# Designing a minibinder against a treble-clef zinc-finger domain

The target is a Micrococcales protein annotated as containing the C-terminal treble-clef zinc-finger domain of elongation factor G-binding proteins. The sequence here may be just one domain of it.

Target sequence: MRALTEPEIRAAFVNASRREAAQAVLPDLDAMEWSALEVLGWRDPKRPLLAYVVLVGDVGDEDDEGAARAVLLRPAAESAGAPRRRKVCSWCQDITETEDVTMYVARRAGAAGRAGSTVGTLICTDFSCSRNVRRAPTPMEVGAASAQDRAWWTQQRVDELRLRSLAFLGHVLAGDEG

The site includes a loop region from the target's Arg85 to Ile95, a short helix around Met140, and a helical stretch from Gln148 to Arg164. The binder has 63 residues, with two helices joined by a loop.

Starting binder: QDKEFVERLRRSFQKGFEEFKEYVKKSYGYDEDDEDLQEALRILKNNHDKFFRYPLRRHRRRA

Predicted structure:
Amino acid sequence: MRALTEPEIRAAFVNASRREAAQAVLPDLDAMEWSALEVLGWRDPKRPLLAYVVLVGDVGDEDDEGAARAVLLRPAAESAGAPRRRKVCSWCQDITETEDVTMYVARRAGAAGRAGSTVGTLICTDFSCSRNVRRAPTPMEVGAASAQDRAWWTQQRVDELRLRSLAFLGHVLAGDEG
Amino acid sequence: QDKEFVERLRRSFQKGFEEFKEYVKKSYGYDEDDEDLQEALRILKNNHDKFFRYPLRRHRRRA
């Protein structure tokens, strides 16, 4: 995604109050490798029950120069009792590098959110999706593929991550219709 | 010649697919009714099918 500024991110929240947007503790934006991010996500270091994701663009758009939108997330309570089993992140769908996933819940934007409507998404706990899609594919995944074929594989995973994350944003925004 | 390329590619991808399927089962357990296992296997199959088709399409465009 394009590089974003702190004021831009704070103005981009679609499901947070002005106070919540102002109180969000942002990561070090100068440390980001922006061209390698489809998803900018982090847990609030002061409020560990809050997390955020920032996305750029719209579903069906080929251009990454679109509007930035930020979503306030809360991790859902984990089920008690059973040992933690491996689950698949619904955004990057990485089967090999994803160590932990969390159900994150967002209030819908607009009237639906004011009525209490929410959307959940099961994704990488640490928001590592953009890194996971860029890992070198294993021989089990691609066989004896050429460097060109491996680059194509990576680009497909990057594109699918963008589409799936923006589809979630679309579900959050669908509340504005009504 | 195109048949030989397609068959070699098919064999390589089938071998990789079977190995990765075993990796997934070991990672998620062997309970065939486990929904997380079935989701992982579905994703594996979809990715394998996409990746197999790209080299085949690229090869045909050159022919």

All structures and binding outcomes below come from computation rather than experiment. Each step mutates the working design, meaning the best binder so far, and is compared with it.

## The binder's two helices

Step 1 makes Arg58→Glu and Arg62→Lys near the end of the binder's second helix, and predicted affinity decreases. The first mutation reverses a charge and the second preserves one. Neither the starting design nor the variant has a reliable bound model, so contacts cannot explain the difference.

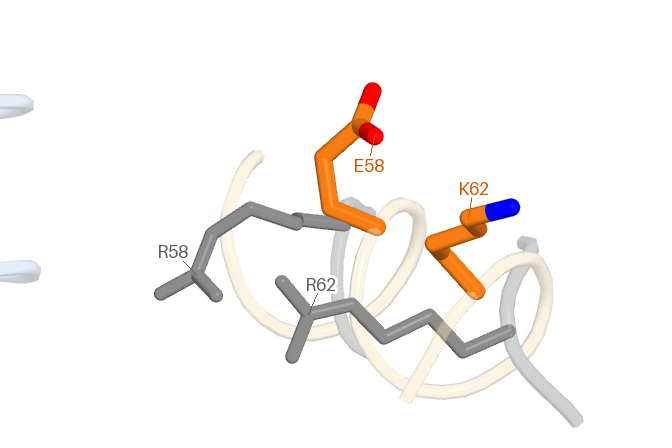
Arg58→Glu and Arg62→Lys, with the old binder overlaid on the new pose; close-ups show old side chains in gray, new ones in orange and target residues in blue, though none is near enough to draw here. In every panel, a dashed line is a polar contact in that particular model; the description keeps to bonds found in a majority of the models.

Step 2 pairs Tyr28→Ser in the first helix with Tyr54→Leu in the second, which is predicted to be deleterious. Both mutations remove an aromatic ring, but the binder's placement is still too uncertain to say what the rings contribute.

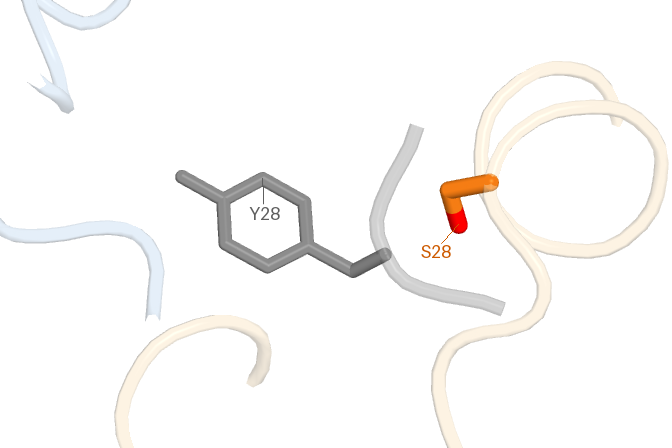
Tyr28→Ser, with the old binder overlaid on the new pose and no target residue close enough to draw.

In step 3, Ile43→Leu and Arg62→Val, both in the second helix, also lower predicted affinity. One reshapes a hydrophobic side chain and the other removes a charge. Again there are no trustworthy contacts to interpret.

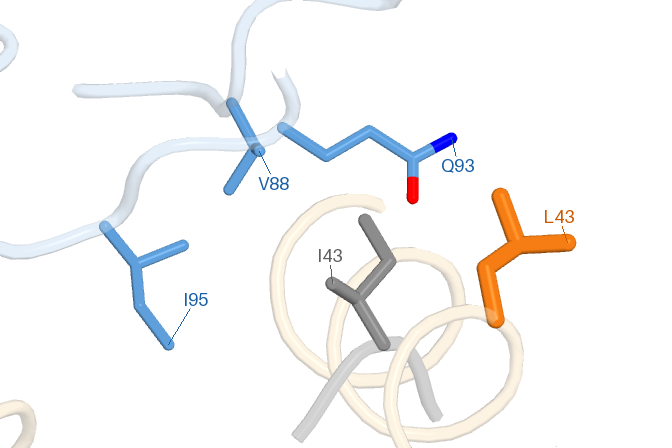
Ile43→Leu, shown with the target's Val88, Gln93 and Ile95.

Step 4 tests Tyr23→Arg alone and is predicted to be deleterious. A flexible cation replaces a ring in the first helix, and the binding mode stays unresolved. The starting sequence remains the working design.

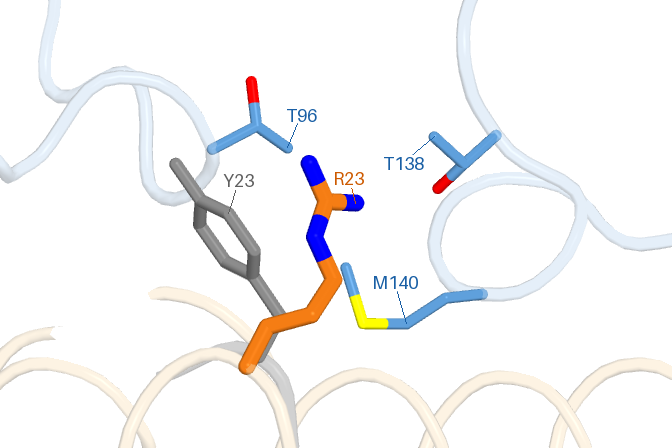
Tyr23→Arg beside the target's Thr96, Thr138 and Met140, with the old binder overlaid on the new pose.

## The Met140 patch and the Lys87 loop

Step 5 combines Phe20→Tyr in the first helix with Asp36→Asn in the second, and predicted affinity increases. A well-defined complex now appears, with the binder's Tyr20 resting on the target's Met140 and its Asn36 against the target's Lys87. Tyrosine adds a hydroxyl to the ring, while asparagine keeps aspartate's shape without the charge. Their effects cannot be separated, and both enter the working design.

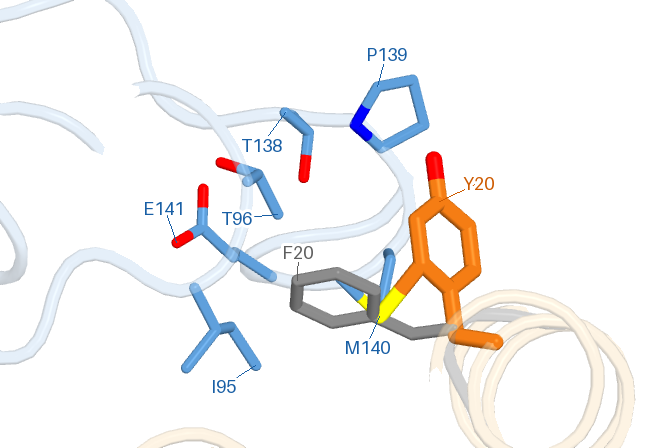
Phe20→Tyr among the target's Ile95, Thr96, Met140 and Glu141.

Step 6 makes Tyr23→Phe and Tyr28→Phe in the first helix. The pair is predicted to be beneficial and is kept. Tyr23 only grazed the target's Arg86, whereas Phe23 lies against Thr96 and Met140. Phe28 retains tyrosine's contacts with the target's Arg86, Lys87 and Val88, while the binder's Phe13 loses touch with Val142. A purely nonpolar ring plausibly suits the methionine surface, although neither mutation is tested alone.

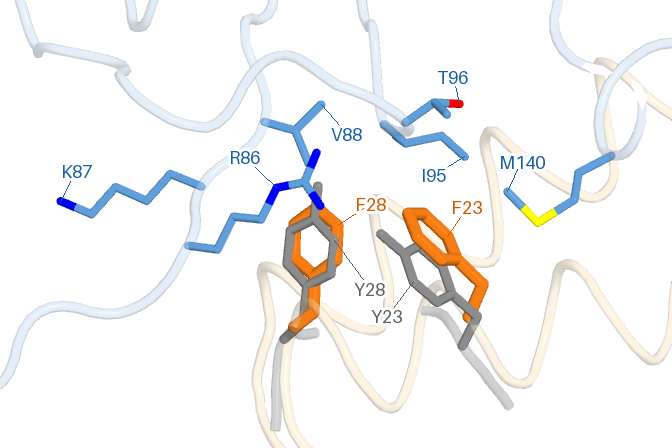
Tyr23→Phe and Tyr28→Phe, with the target's Arg86, Lys87, Val88, Ile95, Thr96 and Met140.

In step 7, Gly16→Asn in the first helix raises predicted affinity and is carried forward. Glycine just brushed the target's Met140, and asparagine also reaches Pro139, Val142 and Gly143. These contacts are all faint and do little to explain the gain.

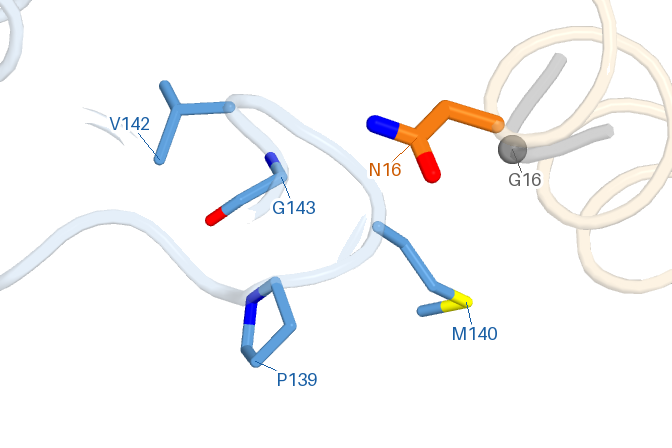
Gly16→Asn next to the target's Pro139, Met140, Val142 and Gly143.

## The surfaces around Ile95 and Trp153

Step 8 makes Val24→Glu, Phe28→Leu, Asn47→Glu and Lys50→Ile. Predicted affinity decreases sharply, and the binder no longer has a dependable placement. In the working design, Val24 lies at the edge of the target's Ile95 and Phe28 covers the Arg86–Val88 loop. Asn47 rests on the target's Trp153 and hydrogen-bonds to Arg157, while Lys50 forms a salt bridge with Glu160, close to the like charge of Arg164. The variant puts a charge beside a hydrophobic residue, removes a ring and alters both polar partners, so several causes are possible.

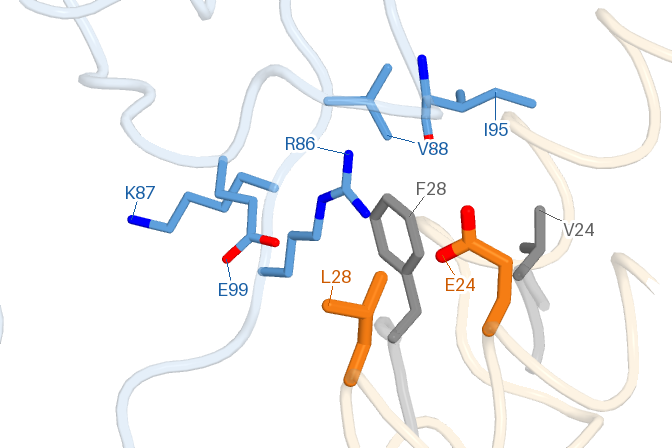
Phe28→Leu and Val24→Glu overlaid on the earlier pose, near the target's Arg86, Lys87, Val88, Ile95 and Glu99.

Step 9, with Tyr20→His, Val24→Leu, Ile43→Val and Lys50→Gln, is predicted to be strongly deleterious and also leaves the complex unresolved. The binder's Tyr20 had lain against the target's Ile95, Met140 and Glu141, with hydrogen bonds to Thr96 and Glu141. Its Ile43 had touched Val88, Gln93 and Ile95. Both side chains shrink, position 24 grows, and the charge that paired with the target's Glu160 disappears. No single mutation can be blamed.

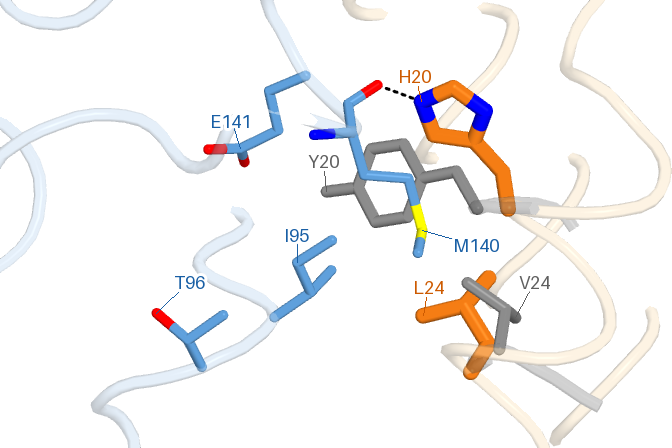
Tyr20→His and Val24→Leu, with the target's Ile95, Thr96, Met140 and Glu141.

Step 10 makes only Phe51→Tyr, in the second helix, and predicted affinity falls steeply. Phe51 nestles among the target's Val142, Asp149, Trp152 and Trp153, but the tyrosine variant has no credible bound model. One inference is that, in this sequence background, the largely hydrophobic pocket accommodates an added hydroxyl poorly.

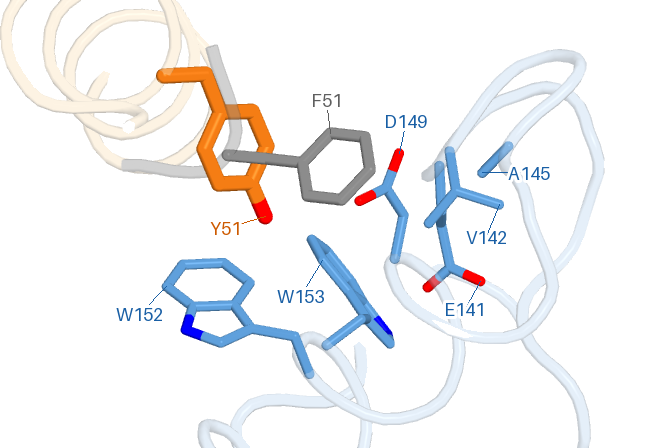
Phe51→Tyr overlaid on the earlier pose, among the target's Val142, Asp149, Trp152 and Trp153.

Step 11 joins Phe51→Tyr to Arg58→Lys, and this too is predicted to be strongly deleterious. The binder's Arg58 had formed a salt bridge with the target's Asp149, but the variant's placement is uncertain. Since Tyr51 alone already has that effect, little can be concluded about lysine. The working design is still that of step 7.

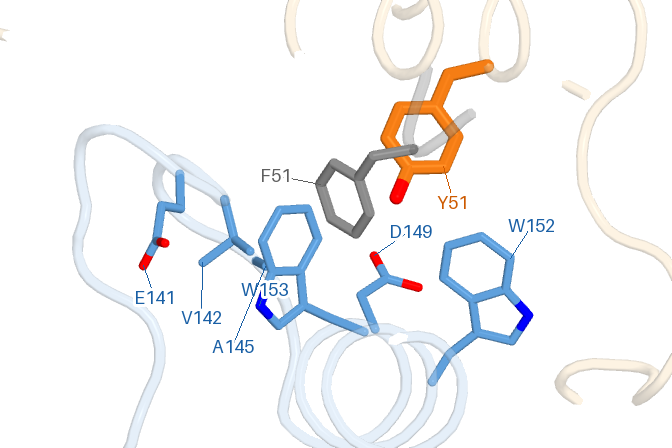
Phe51→Tyr from the paired variant, overlaid on the earlier pose near the target's Val142, Asp149, Trp152 and Trp153.

Step 12 combines Tyr20→His, Ile43→Val, Phe51→Tyr and Pro55→Arg. Predicted affinity increases, and all four are kept. Tyr51 holds phenylalanine's pocket contacts and adds a hydrogen bond to the backbone of the target's Val142. Pro55 had no consistent partner, whereas Arg55 forms a salt bridge with the target's Asp149. His20 retains tyrosine's packing without its hydrogen bonds, and Val43 touches the target's Gln93 and Arg164, leaving Val88 and Ile95.

Contacts shift elsewhere too. The binder's Phe23 and Val24 settle against the target's Ile95 as Ala40 and Leu44 leave it. Its Asp34 gains a salt bridge with Lys87, and its Ser27 loses a hydrogen bond to Arg86. Replacing proline, which disrupts helices, may let the second helix position the Tyr51 hydroxyl usefully, but no variant isolates that effect. The lesson is that a mutation's predicted value can depend on its companions.

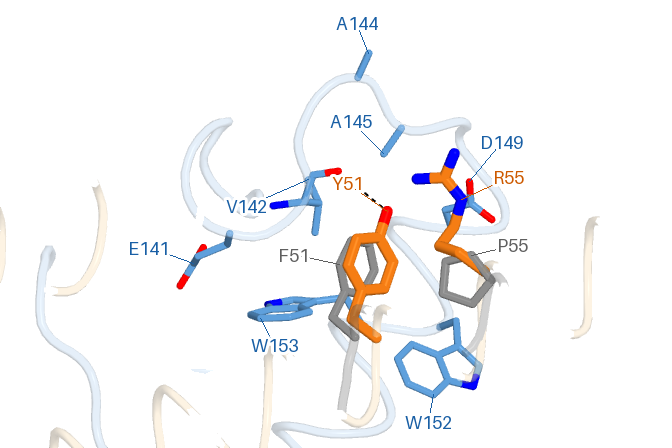
Phe51→Tyr and Pro55→Arg, with the target's Val142, Asp149, Trp152 and Trp153.

## The borders of the site, from Arg85 to Glu160

Step 13 makes Phe28→Trp and Tyr54→Phe, a pair predicted to be neutral, and the working design stays as it is. Trp28 covers the same target residues as phenylalanine, Arg86 to Val88 and Ile95. It gains a hydrogen bond to the Ile95 backbone, while a backbone hydrogen bond to Arg85 is lost. Phe54 still lies on the target's Asp149 and Trp152 but cannot hydrogen-bond to Asp149, a role that the binder's Tyr51 takes up. The binder's Phe23 and Val24 also slip off Ile95. Gains and losses may roughly cancel.

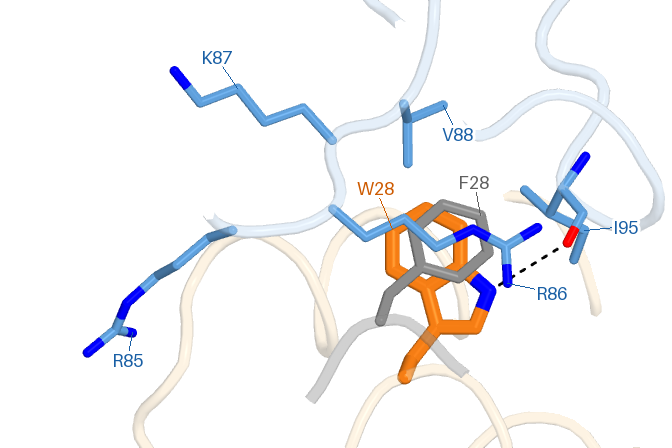
Phe28→Trp against the target's Arg85, Arg86, Lys87, Val88 and Ile95.

Step 14 is the reversion Asn16→Gly, and predicted affinity is essentially unchanged. Light contacts with the target's Pro139 and Gly143 vanish, leaving only Met140, and the binder's Tyr51 no longer packs against Asp149. The advantage seen in step 7 thus seems to depend on the background. Asn16 stays in the working design.

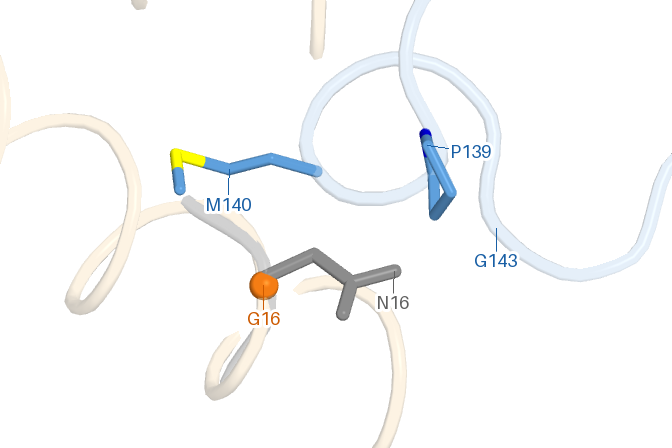
Asn16→Gly near the target's Pro139, Met140 and Gly143.

In step 15, Val24→Leu and Lys50→Gln are together predicted to be beneficial, and both are kept. Leu24 maintains valine's contact with the target's Ile95 using a larger side chain. Gln50 gives up the salt bridge with Glu160, instead lying against Trp152 and Gln156 and hydrogen-bonding to Arg157. The binder's Asn47 also gains packing and a hydrogen bond with Arg157, and its His48 meets Glu141. A neutral amide may suit this arginine-lined surface, though only with the right neighbours, since both mutations also appeared in step 9.

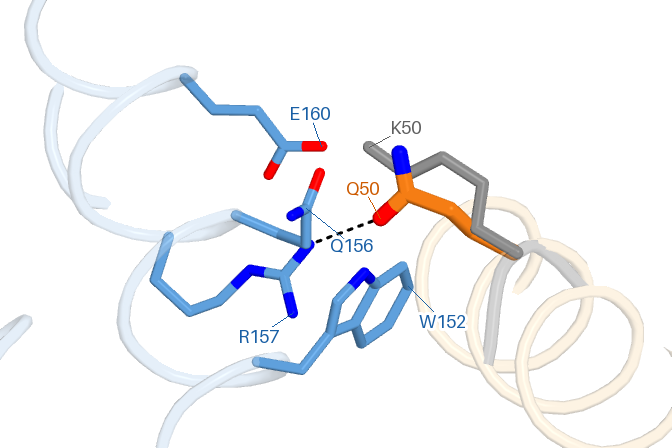
Lys50→Gln among the target's Trp152, Gln156, Arg157 and Glu160.

## What the target asks of a binder

The design from step 15 is the best overall, with a confidently modelled interface and far better predicted binding than the start.

Final binder: QDKEFVERLRRSFQKNFEEHKEFLKKSFGYDEDDENLQEALRVLKNNHDQYFRYRLRRHRRRA

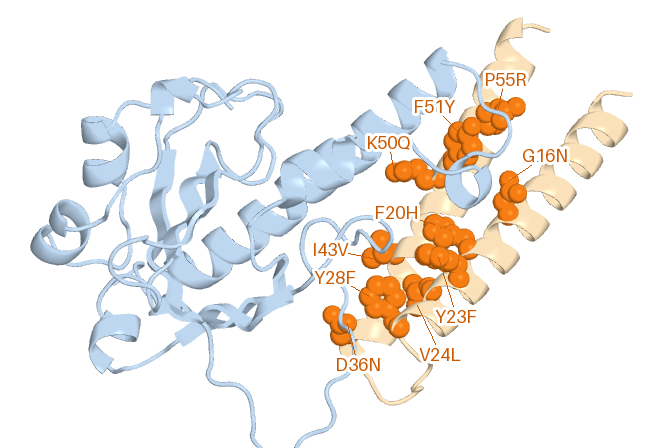
The final complex, with the target in pale blue, the binder in pale orange and side chains that differ from the start as orange spheres.

On the binder's first helix, the predictions favor rings at positions 20 and 23 against the target's Met140, a hydrophobic residue at 24 against Ile95, and an aromatic residue at 28 over the Arg86–Val88 loop. Position 16 appears less important. In the model, the binder's acidic loop residues Asp31 and Asp34 complement the target's Arg85 and Lys87, while Asn36 hydrogen-bonds to the Val88 backbone.

On the second helix, the predictions favor a compact hydrophobic residue at 43, neutral amides at 47 and 50 facing the target's Arg157, and aromatic rings at 51 and 54 against its Trp152 region. Arginines at 55 and 58 pair with the target's Asp149. Much of this rests on modelled contacts and grouped mutations, so individual contributions remain uncertain.

The predictions argue against arginine at 23 and, more tentatively, against removing the rings at 28 and 54 or placing acids at 24, 47 and 58. They also warn against introducing Tyr51 by itself: it is favored only alongside His20, Val43 and Arg55.